The starting design is a nanobody set against a bacterial HicA-family toxin, with all three of its complementarity-determining regions (CDRs) and part of its framework touching the target.

Target sequence: MKLPRDVSGRDLVKALCRDWGYRQVHQVGSHIILQTDTPQSHRISIPDHSRLRLGTFSAILRAVAQAKRVSKDDLLRSL

Starting binder sequence: EVQLVESGGGVVQPGGSLRLSCAASGFTLDRPMMYWYRQAAGIERELIASIVHTGTTRYADSVKGRFTISRDNSENTMYLQMNSLRAEDTGLYYCVKERPVYTISRGSTAVWGQGTLVTVSS

The two are predicted to dock like this:
Amino acid sequence: MKLPRDVSGRDLVKALCRDWGYRQVHQVGSHIILQTDTPQSHRISIPDHSRLRLGTFSAILRAVAQAKRVSKDDLLRSL
Amino acid sequence: EVQLVESGGGVVQPGGSLRLSCAASGFTLDRPMMYWYRQAAGIERELIASIVHTGTTRYADSVKGRFTISRDNSENTMYLQMNSLRAEDTGLYYCVKERPVYTISRGSTAVWGQGTLVTVSS
Repeated sequence: MKLPRDVSGRDLVKALCRDWGYRQVHQVGSHIILQTDTPQSHRISIPDHSRLRLGTFSAILRAVAQAKRVSKDDLLRSL
Repeated sequence: EVQLVESGGGVVQPGGSLRLSCAASGFTLDRPMMYWYRQAAGIERELIASIVHTGTTRYADSVKGRFTISRDNSENTMYLQMNSLRAEDTGLYYCVKERPVYTISRGSTAVWGQGTLVTVSS
């Protein structure tokens, strides 16, 4: 598995809302705040950057994978 | 207009099997995730199985090895095969579907069925 290097924050937000049961609940500065209620309540902050740094992107994928009880590979196939 | 209807519940003896169905209308089951939850009287709902659009399945430890979640996209139906049933499996079983969000929204993204009752008793 290789992380794509040019994923924008908005592209990630779109995928999480479209495919992974998140909704935007606000924006705080340059960060878009997403919420999901299934399988459990989880809130995550996504930087609205034209290109996410790989460390930030990887950390977000890890957090979402844990919250949704899925693999990072499942998430990457959605992008 | 988005609806989930569970069926297949009933009374069964310990060690028996049941197959639950969750029929969807008003949307397709191909995305996003779907779940089965159960609720015994006086207890919080428990997530017992999930299936993602890529086919990956996950199970609670309490049902692992005994229950199998599956999906038939041509029939727009999700299933839960329950084997080796125990008294502690008694409860109301719900299917849950996350709705795709095509625009940013503050509303709930999950649709719940009404539930189907499973009773395991000797």

Residues are numbered sequentially along each chain, not by an antibody scheme. CDR1 and CDR2 gather around target Asp19, Trp20 and Asp74, the framework meets target Pro39 and Arg69, and CDR3 reaches target Gly21, Arg23, Gln24, Thr38 and Lys68. However plausible they seem, these structures and the binding effects below are computed, not measured. Each variant is made from the best design so far, called the template, and compared with it.

Tryptophan in place of Val52, in CDR2, leaves the design about as likely to bind, by the model. The larger side chain still rests on target Trp20 and also reaches target Asp74, but binder Thr56 loses its hydrogen bond to that aspartate. The two changes may cancel, and the template stays.

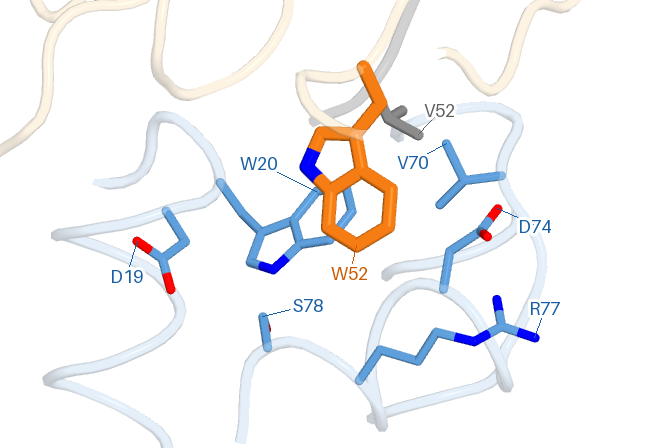
Tryptophan (orange) in place of Val52 (gray), with target residues in blue, including Trp20 and Asp74. Only one of the repeated predictions is pictured each time, with dashes for its possible hydrogen bonds; the text goes by what most predictions agree on, which may be fewer bonds.

With proline in place of Arg106, in CDR3, the predicted chance of binding hardly moves. The backbone hydrogen bond to target Arg23 disappears, while binder Arg58 gains contact with target Val70. That bond therefore appears dispensable.

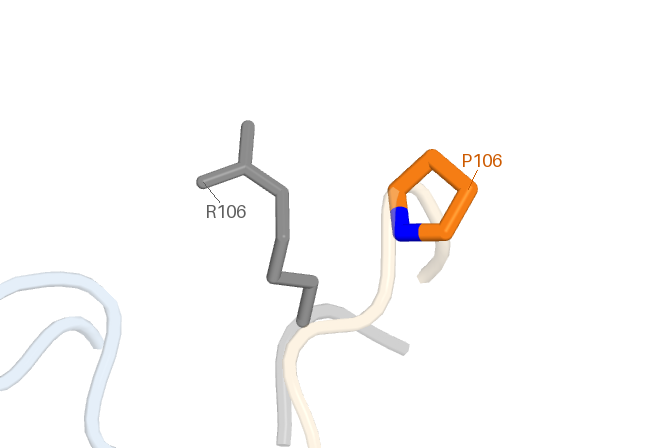
Proline in place of Arg106, with the old binder laid onto the new pose.

Leucine in place of Val101, also in CDR3, makes binding less likely in the model. Valine only grazes target Cys17 and Tyr22, and the leucine variant cannot be placed reliably on the target. Such faint contacts do not explain the loss.

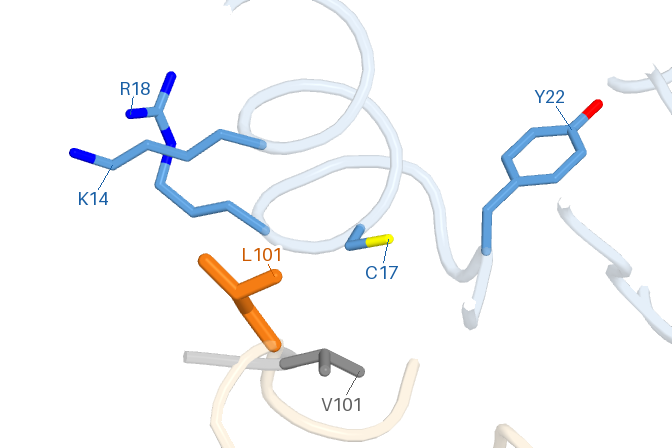
Leucine in place of Val101, near target Cys17, Arg18 and Tyr22.

A variant with tyrosine in place of Val96, at the base of CDR3, is far less likely to bind, by the model. Valine just brushes target Thr38, and with tyrosine the binding arrangement becomes uncertain. There may be too little room here for an aromatic ring.

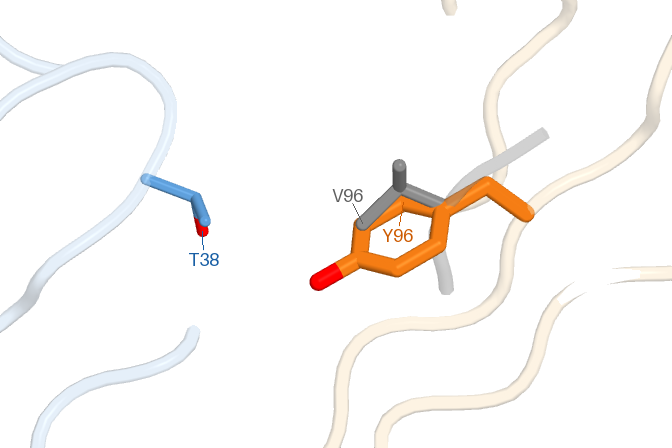
Tyrosine in place of Val96, near target Thr38.

Serine in place of Thr109, in CDR3, makes little difference to the prediction. Threonine hydrogen-bonds to the backbone of target Gly21 and lies against target Arg23, whereas serine, a methyl group smaller, only skims both. These contacts seem to contribute little.

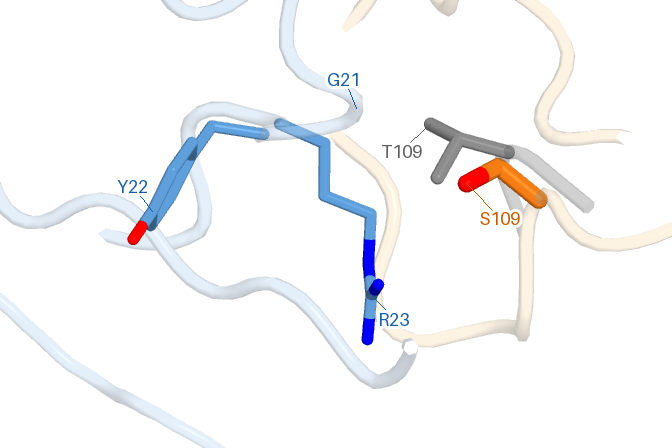
Serine in place of Thr109, beside target Gly21, Tyr22 and Arg23.

Tyrosine in place of Glu98, in CDR3, lowers the modelled likelihood of binding. Glutamate fits against target Gly21 and Thr38, hydrogen-bonds to the latter, and forms a salt bridge with target Lys68. The variant has no dependable placement, plausibly because a bulky, neutral ring cannot supply that charge pairing.

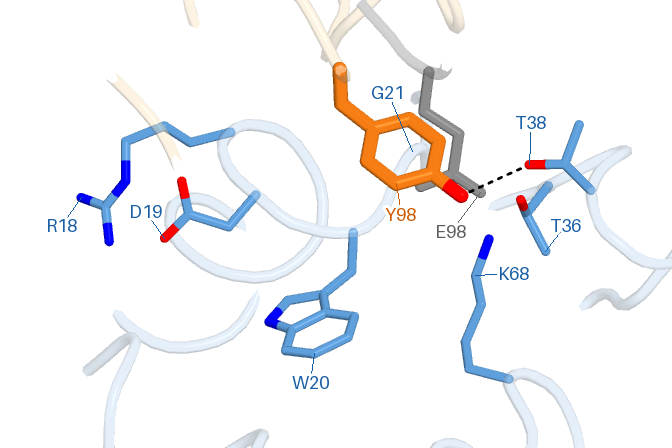
Tyrosine in place of Glu98, with target Gly21, Thr38 and Lys68.

Methionine in place of Ser105, combined with serine in place of Thr109, gives a variant the model finds about as likely to bind. Ser105 scarcely meets the target, but methionine lies along target Arg23 and adds a backbone hydrogen bond to it. Elsewhere in CDR3, position 109 loses its bond to target Gly21 and Glu98 gains one. Binder Arg31 and Met33 lose packing with target Asp19 and Lys68, respectively, perhaps offsetting the gains.

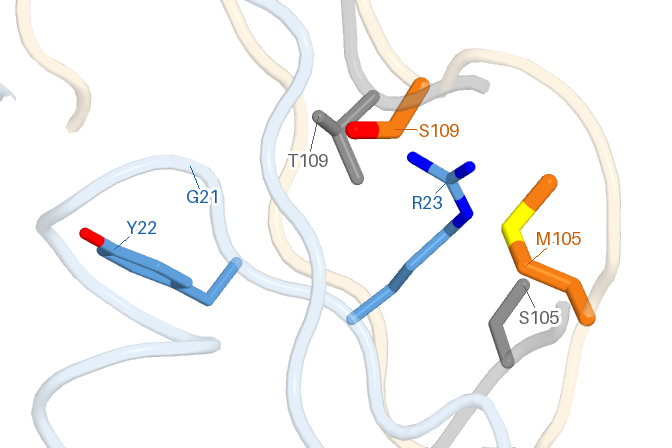
Methionine in place of Ser105 and serine in place of Thr109, with target Gly21, Tyr22 and Arg23.

Predicted binding is essentially unchanged by serine in place of Arg31, in CDR1. Arginine forms a salt bridge with target Asp19 but also sits near the positive target Arg18. Serine makes no lasting contact, so an attraction and a repulsion may vanish together.

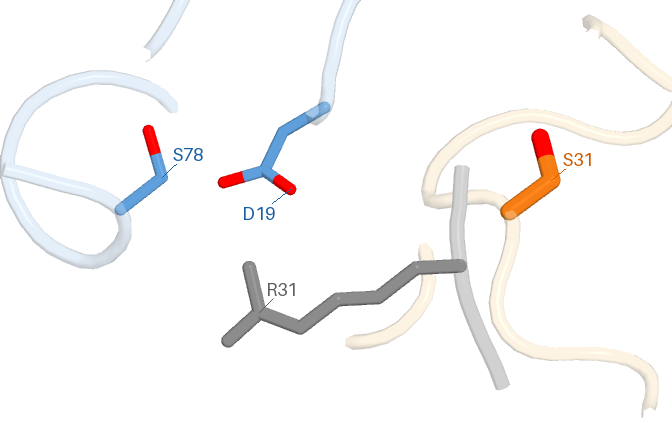
Serine in place of Arg31, with target Asp19 and Ser78.

Valine in place of His53, in CDR2, is likewise neutral in the model. It keeps the contact with target Trp20 and adds one with target Asp19, suggesting that a ring is unnecessary here. Binder Ile104 reaches target Val25, while binder Met33 and Tyr35 release target Val70 and Pro39, respectively. The starting design is still the template.

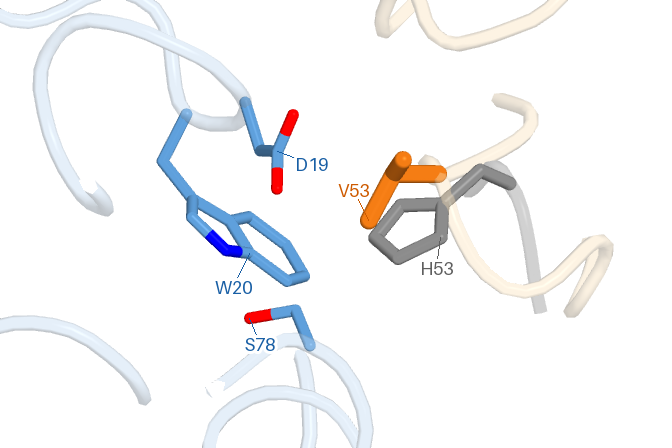
Valine in place of His53, near target Asp19, Trp20 and Ser78.

Glycine in place of Pro32, in CDR1, makes the design far more likely to bind, by the model. Proline rests on target Asp19, which glycine hardly reaches, and binder Arg31 and Met33 also lose packing with target Asp19 and Lys68. These losses do not explain the gain. Proline restricts the backbone and glycine frees it, so the loop may settle into a more suitable shape. This variant becomes the template.

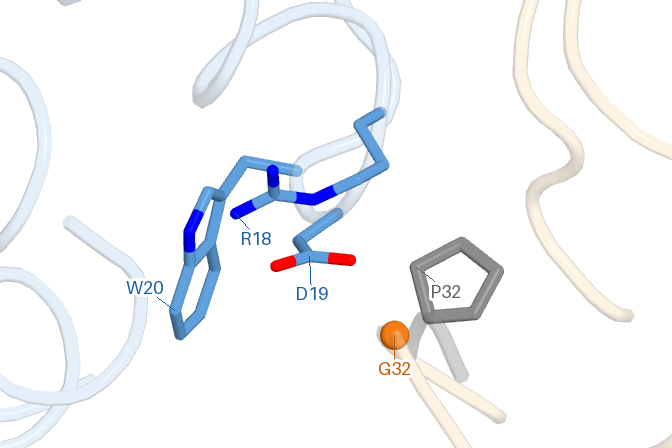
Glycine in place of Pro32, beside target Arg18, Asp19 and Trp20.

Arginine in place of Gly107, in CDR3, leaves the computed prospect of binding about level. Both residues hydrogen-bond to target Arg23 through their backbone, an interaction that needs no particular side chain. The replacement is not kept.

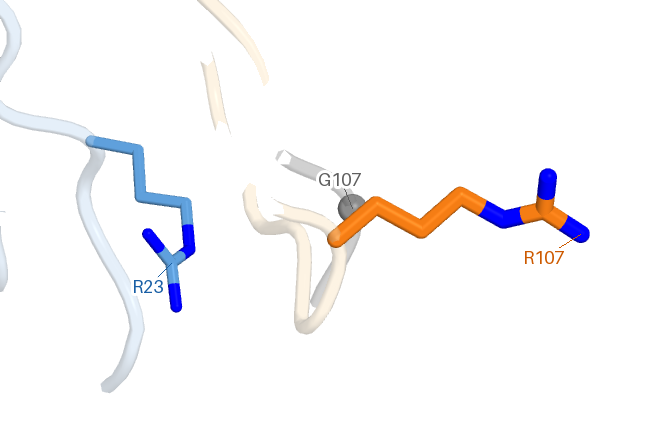
Arginine in place of Gly107, beside target Arg23.

With tryptophan in place of Val101, the model again finds binding about as likely. In this template, valine leans on target Arg23. Tryptophan also covers target Cys17 and Gln24 and forms a backbone-to-backbone hydrogen bond with the cysteine, but binder Ile104, Ser105 and Thr109 each lose a contact, and the template stays. Bulk alone seems a poor explanation for the leucine result, although that variant has a different template.

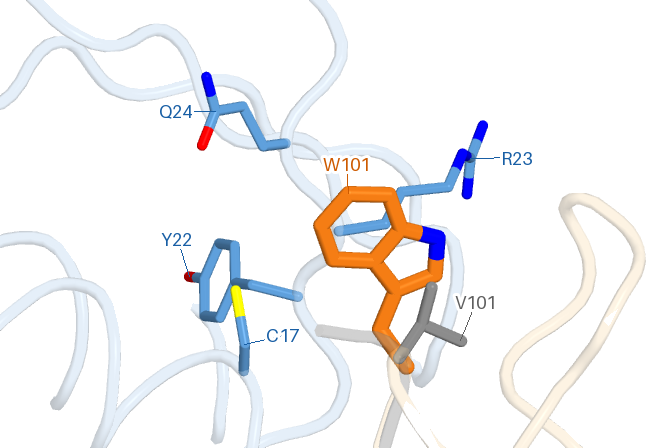
Tryptophan in place of Val101, with target Cys17, Arg23 and Gln24.

Threonine in place of Val52 raises the modelled likelihood of binding. Similar in shape but more polar, it stays on target Trp20 and leaves target Val70. Binder Tyr35 gains a hydrogen bond to target Lys68, binder Met33 returns to that lysine, and binder Arg31 settles against target Arg18. In exchange, binder Thr54 loses target Asp74 and Arg77, and binder Arg58 loses its bond to target Arg69. The benefit may come from this wider adjustment. Thr52 joins Gly32 in the template.

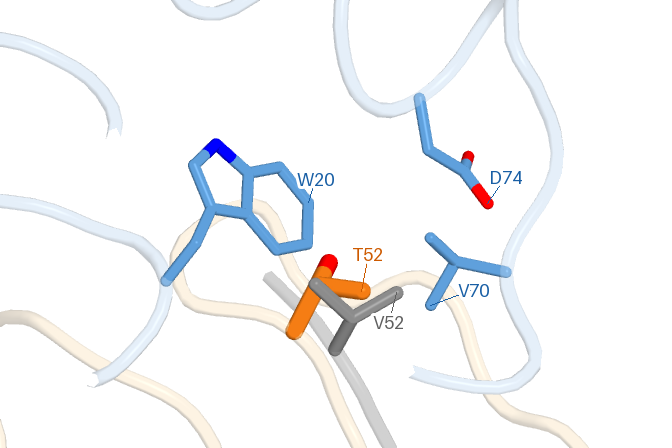
Threonine in place of Val52, with target Trp20, Val70 and Asp74.

Proline in place of Arg31 and leucine in place of Tyr35, both in CDR1, together make binding less likely, by the model. Proline gives up the salt bridge to target Asp19. Leucine still meets target Pro39 but loses target Thr38 and has no hydroxyl for target Lys68. In CDR3, Tyr102 loses target Arg18, though Ser105 and Thr109 gain contacts. Either replacement, or both, could be responsible, and neither is kept.

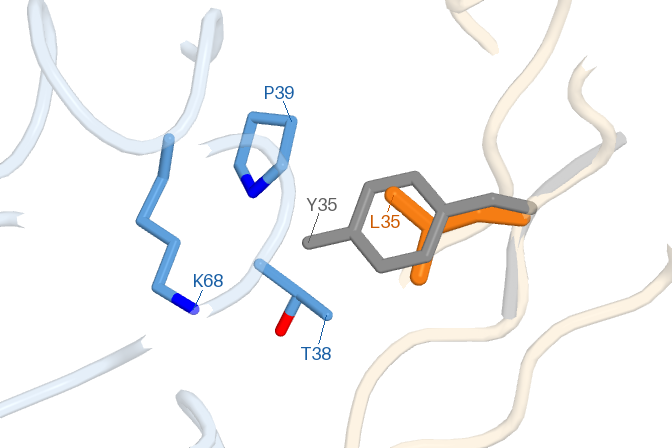
Leucine in place of Tyr35, near target Thr38, Pro39 and Lys68.

A variant with serine in place of Met34, in CDR1, and glutamate in place of Gly107 is predicted to be more likely to bind. Position 34 has no persistent target contact before or after, and position 107 keeps its backbone bond to target Arg23. The new contacts lie nearby in CDR3: Ile104 meets target Val25, the Ser105 backbone bonds to target Arg23, and Ser108 bonds to target Asp37. Binder Met33 loses target Lys68. CDR3 may be better seated, but neither replacement can be credited alone. Both enter the template.

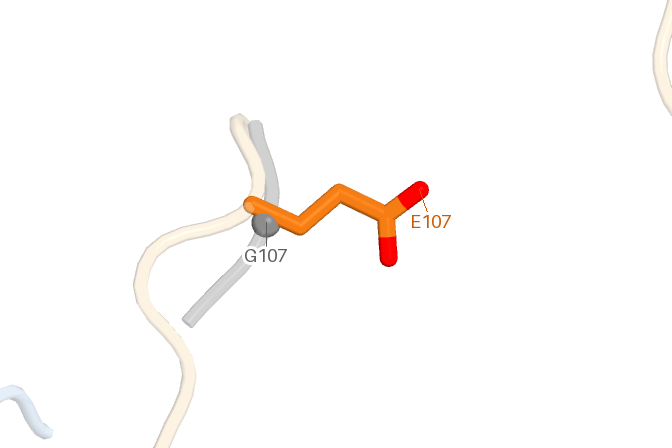
Glutamate in place of Gly107, with no target residue close enough to be drawn.

Glutamate in place of Thr56, in CDR2, has no appreciable effect on predicted binding. Threonine hydrogen-bonds to target Asp74. Glutamate instead forms a salt bridge with target Arg77, and binder His53 gains contact with target Ser78. However, the new negative charge lies close to the aspartate, which may cancel the benefit. Threonine stays.

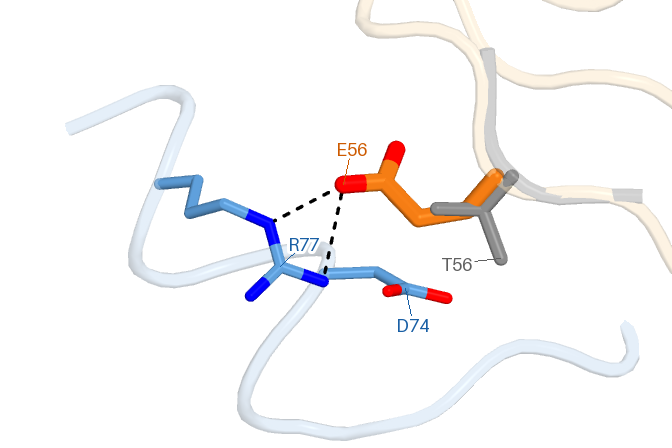
Glutamate in place of Thr56, near target Asp74 and Arg77.

The best design overall carries Gly32, Ser34, Thr52 and Glu107. By the model, it is far more likely to bind than the starting design, and its interface is predicted with confidence.

Final binder sequence: EVQLVESGGGVVQPGGSLRLSCAASGFTLDRGMSYWYRQAAGIERELIASITHTGTTRYADSVKGRFTISRDNSENTMYLQMNSLRAEDTGLYYCVKERPVYTISRESTAVWGQGTLVTVSS

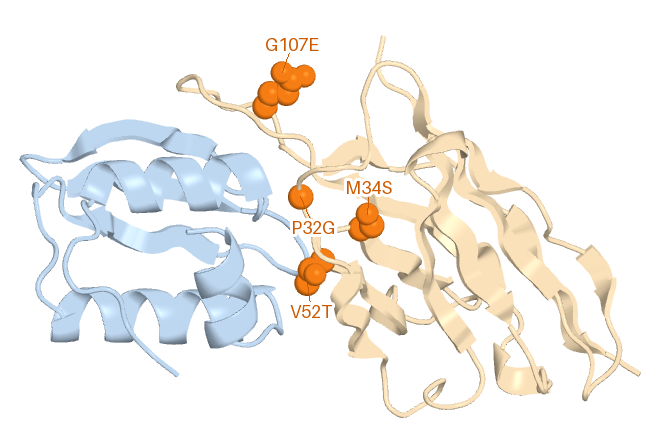
The final complex, with the target pale blue, the binder pale orange and the side chains that differ from the start as orange spheres.

Against this target, the predictions favor an acidic side chain at binder position 98 to pair with target Lys68 and Thr38. Binder Tyr35 engages the same two residues, though its contribution is never isolated. Binder Met33, Thr52 and His53 surround target Trp20, with small, polar threonine preferred to valine at 52. Binder Tyr37, Leu47 and Arg58 hold the patch at target Pro39 and Arg69, and binder Thr56 offers a hydroxyl to target Asp74. CDR3 follows target Arg23 and Gln24 with backbone hydrogen bonds, and tolerates varied side chains from 105 to 107.

The predictions also favor flexible glycine over proline at binder position 32, and Ser34 together with Glu107, although these residues add no contacts of their own. They argue against tyrosine at 96 or 98, leucine at 101 in the starting design, and proline at 31 combined with leucine at 35.